Target, the DUF1659 domain-containing protein from Tetragenococcus: MKNLENTKLTVELSQPGEDKTIKKNFNDVISEPNEAAVLALGETMANLAPAENELALVTEKVEYSHVQDAEEIVE

Starting antibody Fv (chains H: and L:, each numbered sequentially; target residues have no prefix): VH: QVQLVQSGAEVKKPGASVKVSCKASGYTSTNAFMHWVRQAPGQGLEWMGETFLDYGIGTYNEKFKGKATMTRDTSTSTAYMELSSLRSEDTAVYYCTIIIYTKEQSSYWGQGTLVTVSS VL: DIVMTQTPLSLSVTPGQPASISCRSSQSVQLFPGVQMLEWYLQKPGQSPKLLIYKGSNRASGVPDRFSGSGSGTDFTLKISRVEAEDVGVYYCFQNLESPATFGQGTKLEIK

Computed backbone of the complex, before any changes:
């Protein structure tokens, strides 16, 4: 049985003159979002930044587990 | 002018479900997040989860995964919070609130919905 | 989870006197320098919460200038320069840097 355990989105924003991005995490996302929704989320977070920061990317990390079916074992 | 109007108070028995509605009007921004917050009698505020309204992305507080389900009907501008397998400790006022992330952040709250769970 | 700790949990203030409420987070709530994902709310008796301060120090629209927020990283303060009768209620700090978003325990302000 395959179980969706977790979906995490990390919005990365660029900083002028910096190699490092600034990251905002969204843990425990309910469902697998489509690409347009993910990018819109990223742009919304970029609105919080100083005007010179831009959306660099959004990373999606999905975790599944695979477990043996225990439902057929009564007791 | 943003208004959030929630459904009326509910009395439920343990094990039942309840579906709280939150109708949003007057907002035009695509940068809106709806949050659900509960407050047990005499207690503080507890964050339950959020939805990125026009795009359907939602995150839950892990405490409420499997307990709460957030949905919306865009045709009526109405969001819903369904709580399943109710227990007496789920007795609380449930709020919907919208946070809009523009240059000047704004926040709007529904009036709250009391859900009472008793034998 | 980021734990938000408010002190004091209650205070009693003579009208016209200042009040100060502290909020400490277990981790930094800074997204950018000058952008703290920290908000202050007031819940007046029998009402829904209302936003007072966003991003650590910005007053929300319609909030009187006697309210001010300050701090960065993990230590934040809400100040009321001259408490008025309508300021009675419970004040909450709130972080939305990391999911789950979390509230402080609340600080009840009363008039003595």
């Amino acid at each position: 049985m395959k179980n969706l355990e977790n979906t995490k989105l990390t919005v990365e924003l660029s900083q002028p003159g910096e190699d490092k991005t600034i990251k905002k995490n969204f843990n425990d996302v309910i469902s697998e979002p489509n690409e347009a929704a993910v990018l819109a989320l990223g742009e919304t977070m970029a609105n919080l930044a100083p005007a010179e920061n831009e959306l660099a990317l959004v990373t999606e990390k999905v975790e599944y587990s695979h477990v043996q079916d225990a439902e057929e074992i009564v007791e | 002018q943003v208004q959030l109007v929630q459904s009326g108070a509910e009395v439920k028995k343990p094990g039942a479900s309840v579906k709280v509605s939150c109708k949003a009007s007057g907002y035009t921004s695509t940068n809106a997040f709806m949050h659900w917050v509960r407050q047990a009698p005499g207690q503080g505020l507890e964050w339950m989860g959020e939805t990125f309204l026009d795009y359907g992305i939602g995150t839950y507080n892990e405490k409420f995964k499997g307990k709460a389900t957030m949905t919306r009907d865009t045709s009526t501008s109405t969001a819903y919070m369904e709580l399943s397998s109710l227990r007496s400790e789920d007795t609380a006022v449930y709020y919907c609130t919208i946070i809009i992330y523009t240059k000047e952040q704004s926040s709007y709250w529904g009036q709250g919905t009391l859900v009472t769970v008793s034998s | 989870d980021i734990v938000m700790t408010q002190t004091p949990l209650s205070l009693s203030v003579t009208p016209g006197q200042p009040a100060s409420i502290s909020c400490r987070s277990s981790q930094s709530v800074q997204l950018f320098p000058g952008v703290q994902m920290l908000e202050w709310y007031l819940q007046k008796p029998g009402q829904s919460p209302k936003l007072l301060i966003y991003k650590g120090s910005n007053r929300a629209s319609g909030v009187p200038d006697r309210f001010s927020g300050s701090g960065s990283g993990t230590d934040f303060t809400l100040k009321i320069s001259r408490v008025e009768a309508e300021d009675v209620g419970v004040y909450y700090c709130f972080q939305n840097l990391e999911s789950p978003a979390t509230f402080g325990q609340g600080t009840k302000l009363e008039i003595k």

All structures and binding effects here are computed predictions, not measurements.

## Trial 1: H:N31H

As far as predicted binding goes, H:N31H is neutral. In CDR-H1, asparagine packs against and hydrogen-bonds to the helix residue T44. Histidine does the same and also reaches E43 and N47, without apparent benefit.

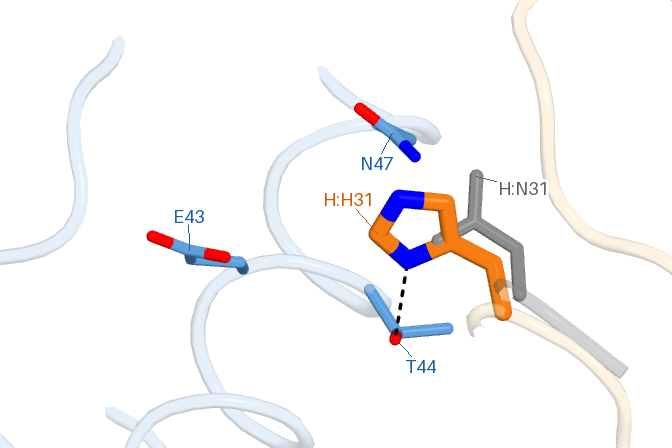
H:N31H beside E43, T44 and N47, with the old side chain gray, the new one orange and target residues blue. In every panel, a dashed line is a polar contact in that particular model; some don't hold up in repeat predictions, and the text doesn't count them.

## Trial 2: H:F52N

The modelled effect of H:F52N on binding is negative. This CDR-H2 phenylalanine lies against A40, L41 and T44 on the helix. With asparagine there is no reliable placement of the antibody, plausibly because a small polar group cannot cover that largely nonpolar surface.

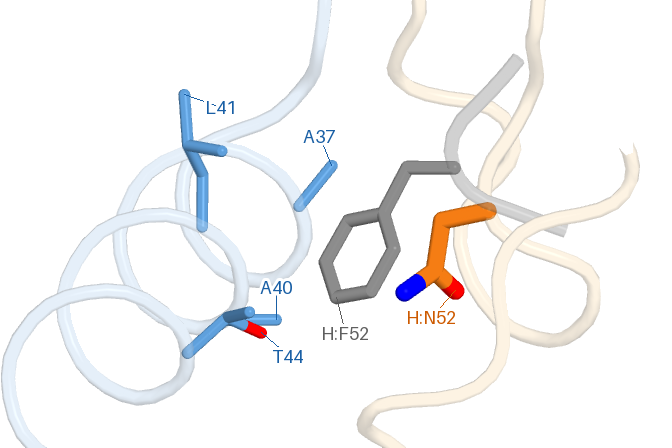
H:F52N with A37, A40, L41 and T44.

## Trial 3: H:Y101T

The H:Y101T variant is predicted to bind about as well as the parent sequence. The CDR-H3 tyrosine touches T44 and L48, while threonine keeps only L48. The ring therefore seems dispensable here.

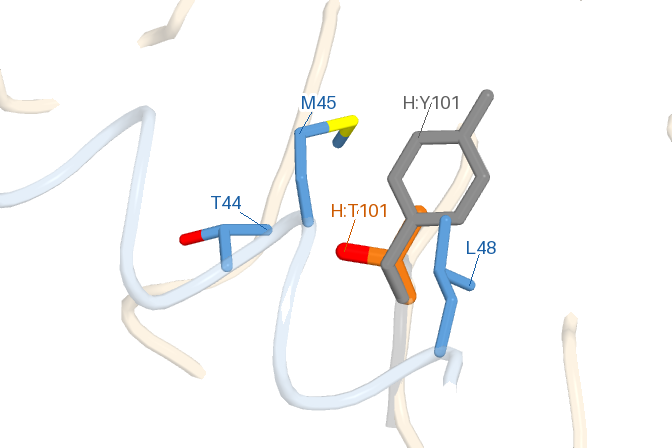
H:Y101T with T44, M45 and L48.

## Trial 4: H:T30S/H:G58R

Our model estimates that H:T30S/H:G58R leaves binding about unchanged. Either residue at H:30 only grazes T44. In CDR-H2, arginine retains glycine's backbone hydrogen bond to I30, which needs no particular side chain.

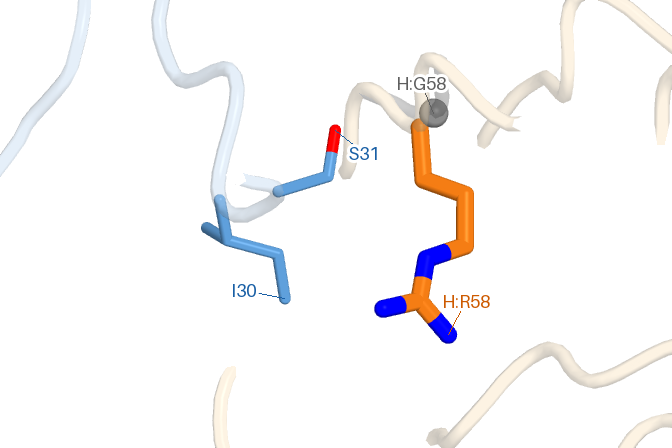
H:G58R with I30 and S31.

## Trial 5: L:F32G/L:K55V

Our read on L:F32G/L:K55V is a predicted gain in affinity. The CDR-L1 phenylalanine packs against L13, I22, A49 and P50, whereas glycine only skims this area. Its neighbors take up some contacts: L:L31 gains L13 and A49, and L:V35 gains A49, though H:Y101 loses T44. In CDR-L2, both lysine and valine at L:55 merely brush L48.

Removing the ring may let CDR-L1 settle better, but neither edit is tested alone. Both enter the parent sequence.

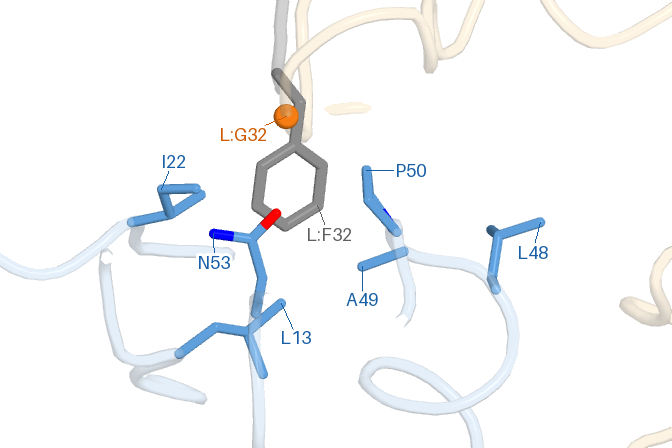
L:F32G with L13, I22, L48, A49, P50 and N53.

## Trial 6: H:G58L

For predicted binding, H:G58L is neutral. Glycine in this parent sequence sits loosely by D28–I30. Leucine packs against I30 and S31 and forms backbone hydrogen bonds to both. Possibly offsetting this, H:T59 loses F26 and N27. The edit is not kept.

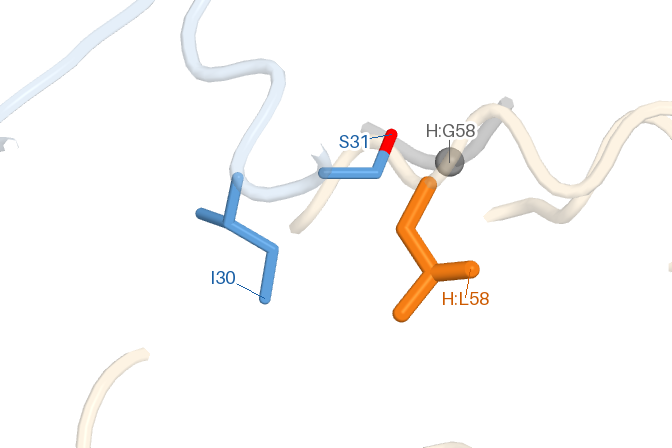
H:G58L with I30 and S31.

## Trial 7: L:M37W

The computed effect of L:M37W on binding is negative. The CDR-L1 methionine rests on L48, and tryptophan adds K24 and M45. However, L:L31 loses K24 and L:E98 loses its hydrogen bond to N25, suggesting that the rigid ring displaces its neighbors.

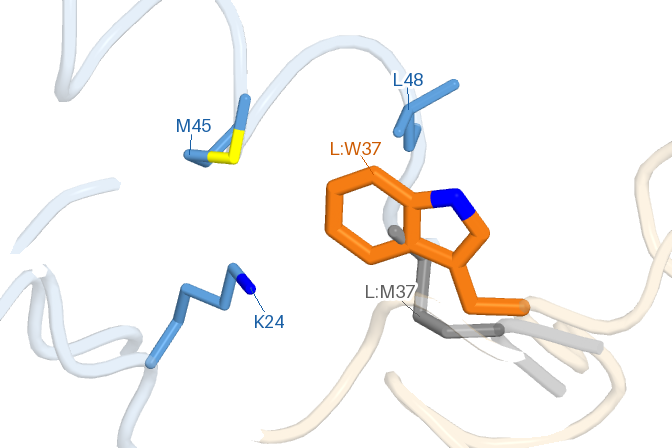
L:M37W with K24, M45 and L48.

## Trial 8: L:G32Y/L:S99T

The L:G32Y/L:S99T variant is expected to bind less tightly than the parent sequence. Glycine lies lightly against I22, P50 and N53, and the CDR-L3 serine packs against N27 and bonds to it through its backbone. The variant has no dependable binding geometry. Renewed bulk in CDR-L1 or threonine's branching could be responsible.

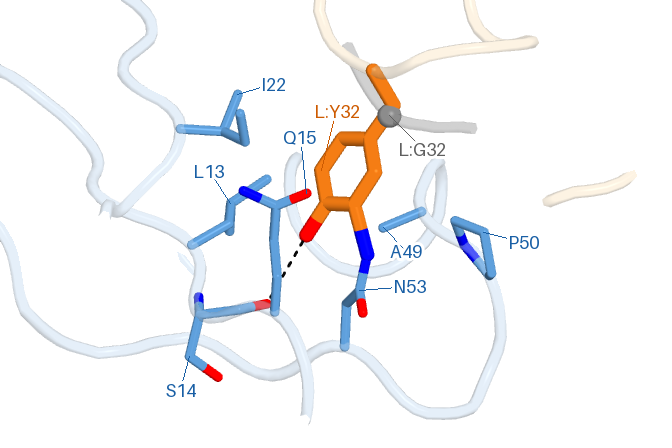
L:G32Y with L13, Q15, I22, A49, P50 and N53.

## Trial 9: H:I57W/L:M37L

Our model estimates that H:I57W/L:M37L diminishes binding. The CDR-H2 isoleucine fits among the nonpolar L9, P33, A37 and L41, and tryptophan trades A37 for V29. At L:37, leucine touches K24 instead of L48. The H:F33–M45, L:L31–L13 and L:E98–N25 contacts also disappear. Both edits stay hydrophobic, so shape is the likelier problem, though either could be at fault.

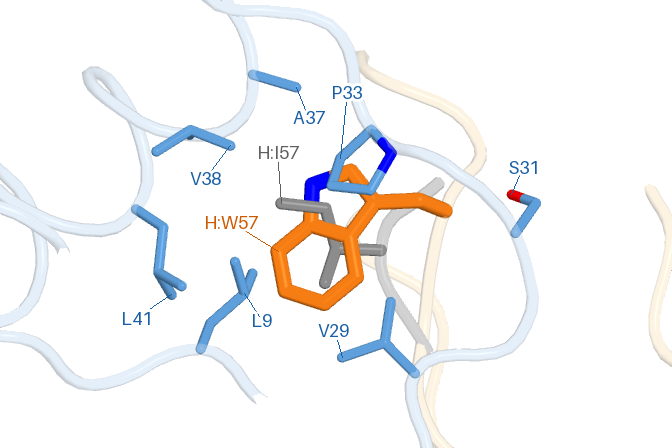
H:I57W with L9, V29, P33, A37, V38 and L41.

## Trial 10: H:Y101N

Our read on H:Y101N is a predicted loss in affinity. Tyrosine packs against L48, which asparagine hardly reaches, and L:L31 loses L13, L48 and A49. Threonine, tolerated in an earlier parent sequence, kept the L48 contact, so the position seems to need some nonpolar surface against that leucine.

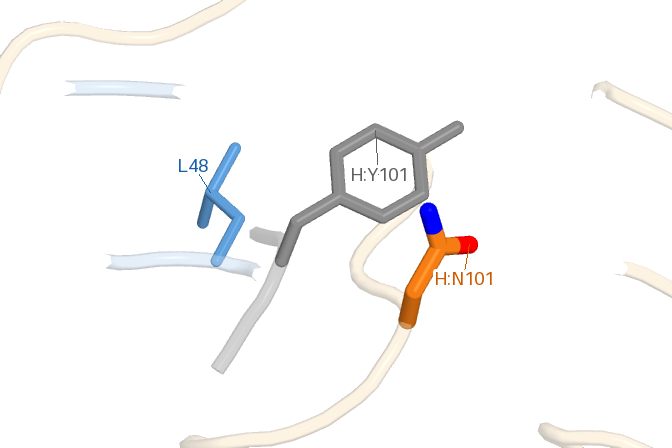
H:Y101N near L48, with the old binder laid onto the new pose.

## Trial 11: L:L31W

In terms of predicted binding, L:L31W is beneficial. The CDR-L1 leucine touches L13, K24, L48 and A49. Tryptophan keeps these, adds V11, I22, K23 and M45, and hydrogen-bonds to the M45 backbone. The indole appears to fill a hydrophobic space between strands and helix while finding a partner for its NH. It joins the parent sequence.

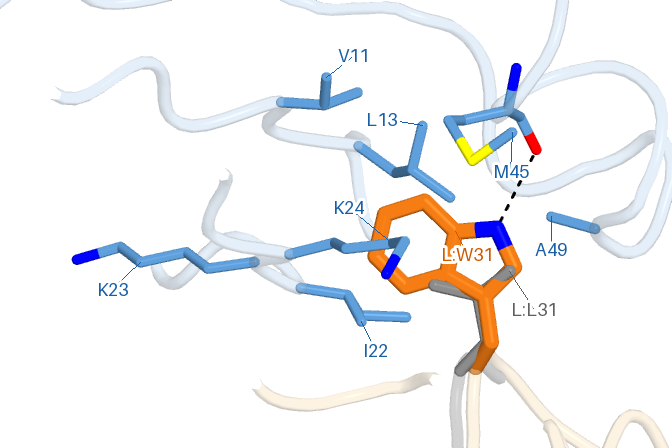
L:L31W with V11, L13, I22, K23, K24, M45 and A49.

## Trial 12: H:T59E/L:L97D

The predicted effect of H:T59E/L:L97D on binding is negative. The CDR-H2 threonine packs against F26, N27 and V29, while glutamate loses V29 and bonds to the N27 backbone. In CDR-L3, aspartate keeps leucine's backbone bond to K24 but forms no salt bridge. L:W31 also loses V11 and switches its hydrogen bond from M45 to K23. Poorly compensated charges or the shifted tryptophan may explain the result.

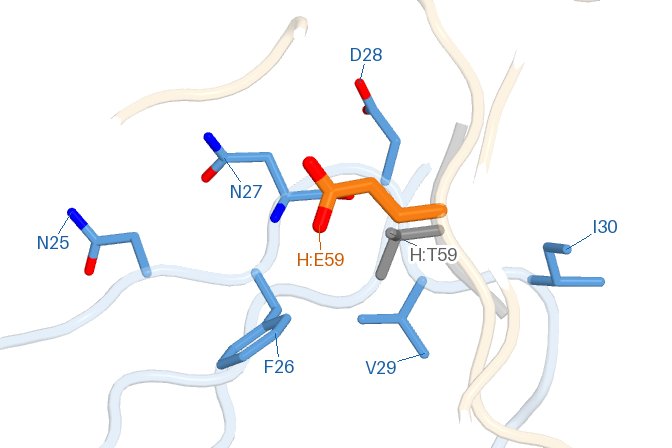
H:T59E with N25, F26, N27, D28, V29 and I30.

## Trial 13: L:Q30Y

The L:Q30Y variant is predicted to bind more tightly than the parent sequence. The CDR-L1 glutamine has no stable contact, whereas tyrosine lays its ring on the nonpolar strand residue I22. In CDR-L3, L:E98 gains packing and L:S99 a backbone hydrogen bond with N25, while the L:L97–K24 bond and H:T59–V29 contact lapse. Covering I22 plausibly drives the gain, and the edit is carried forward.

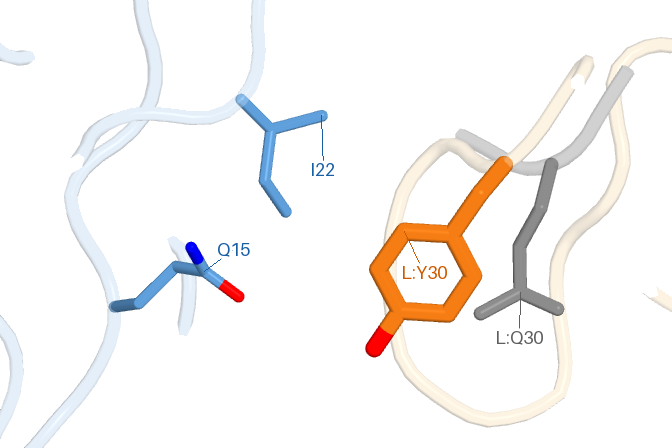
L:Q30Y with Q15 and I22.

## Trial 14: L:W31D/L:S99K

Our model estimates that L:W31D/L:S99K greatly diminishes binding. In the parent sequence, tryptophan bridges strands and helix, and serine lies along N25–N27, making backbone hydrogen bonds. The variant cannot be placed with confidence. A small charged aspartate is chemically a poor match for the tryptophan's hydrophobic site, but lysine may contribute too.

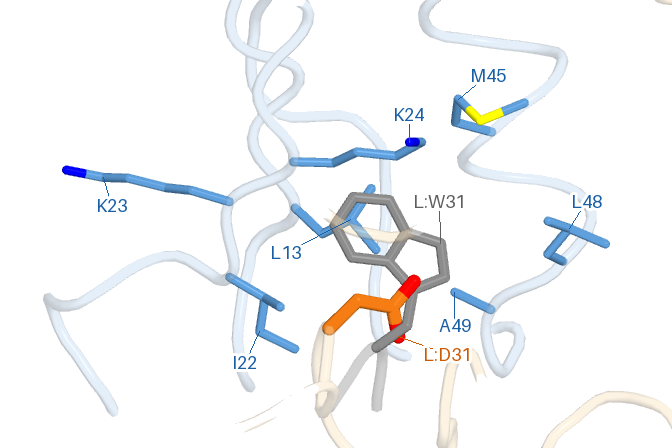
L:W31D with L13, I22, K24, M45, L48 and A49, the variant laid onto the earlier design's pose.

## Trial 15: L:G32N/L:P33A

Our read on L:G32N/L:P33A is a large predicted loss in affinity. Glycine makes only glancing contacts, and proline rests on P50. No trustworthy complex emerges after the change. Glycine and proline have distinctive backbone preferences, so replacing both may reshape the loop that presents L:Y30 and L:W31.

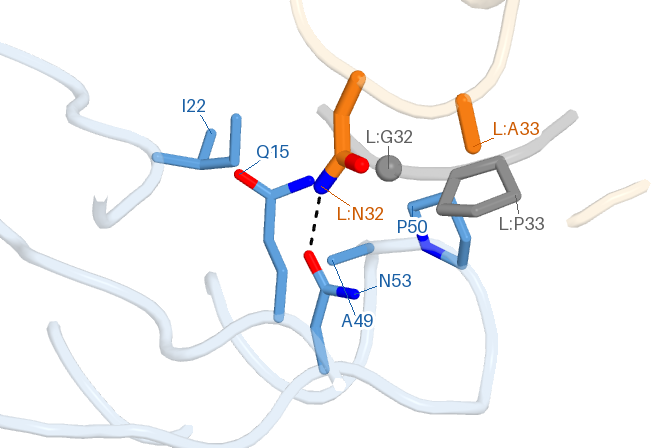
L:G32N/L:P33A with Q15, I22, A49, P50 and N53.

## Trial 16: H:G58L/L:V55K

As far as predicted binding goes, H:G58L/L:V55K is beneficial. Leucine keeps glycine's backbone bond to I30, packs against that residue and adds a backbone bond to S31. Valine at L:55 has no lasting contact, while the restored lysine packs against L48 and hydrogen-bonds to its backbone near the helix end. H:I57 and H:T59 gain V29, though L:S99 loses packing on F26 and N27.

H:G58L alone was neutral earlier, which hints at a role for lysine, but the parent sequence has changed since. Both edits are kept.

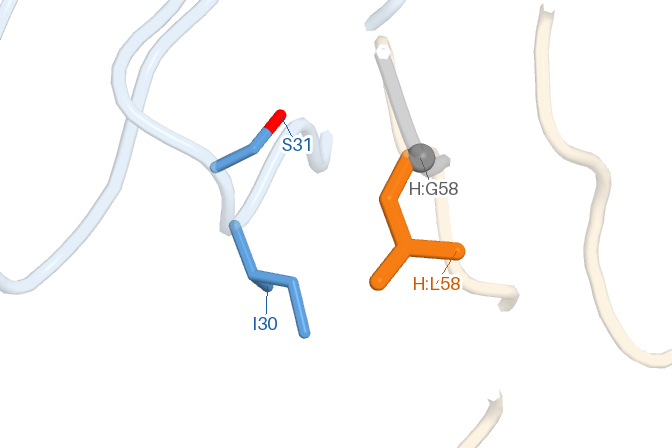
H:G58L with I30 and S31.

## Final design and target preferences

The best design carries H:G58L/L:Q30Y/L:L31W/L:F32G, with L:55 back to lysine. It has a confidently modelled interface and is predicted to bind far better than the start.

Final sequence: VH: QVQLVQSGAEVKKPGASVKVSCKASGYTSTNAFMHWVRQAPGQGLEWMGETFLDYGILTYNEKFKGKATMTRDTSTSTAYMELSSLRSEDTAVYYCTIIIYTKEQSSYWGQGTLVTVSS VL: DIVMTQTPLSLSVTPGQPASISCRSSQSVYWGPGVQMLEWYLQKPGQSPKLLIYKGSNRASGVPDRFSGSGSGTDFTLKISRVEAEDVGVYYCFQNLESPATFGQGTKLEIK

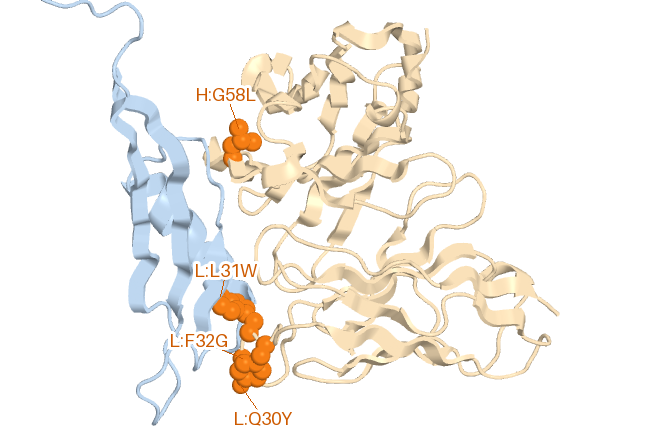
The final complex, target pale blue and binder pale orange, with side chains that differ from the start as orange spheres.

The predictions favor hydrophobic coverage of the helix and adjoining strands. On the light chain, this means tryptophan at L:31 between V11, L13, M45 and L48, tyrosine at L:30 over I22, and methionine at L:37 against L48. Glycine at L:32 and proline at L:33 are favored, although their evidence comes from paired edits.

On the heavy chain, the favored residues are phenylalanine at H:52 against A40 and L41, isoleucine at H:57 among L9, P33 and A37, and a side chain at H:101 that packs against L48. Backbone hydrogen bonds from CDR-H2 and CDR-L3 line K24–S31. Leucine at H:58 and lysine at L:55 are favored as a pair.

The predictions disfavor asparagine at H:52 or H:101 and tryptophan at L:37. Less certainly, they argue against tryptophan at H:57, threonine at L:99, and new charges at L:31, H:59, L:97 or L:99. Added contacts seem to help little when they cost the neighbors theirs.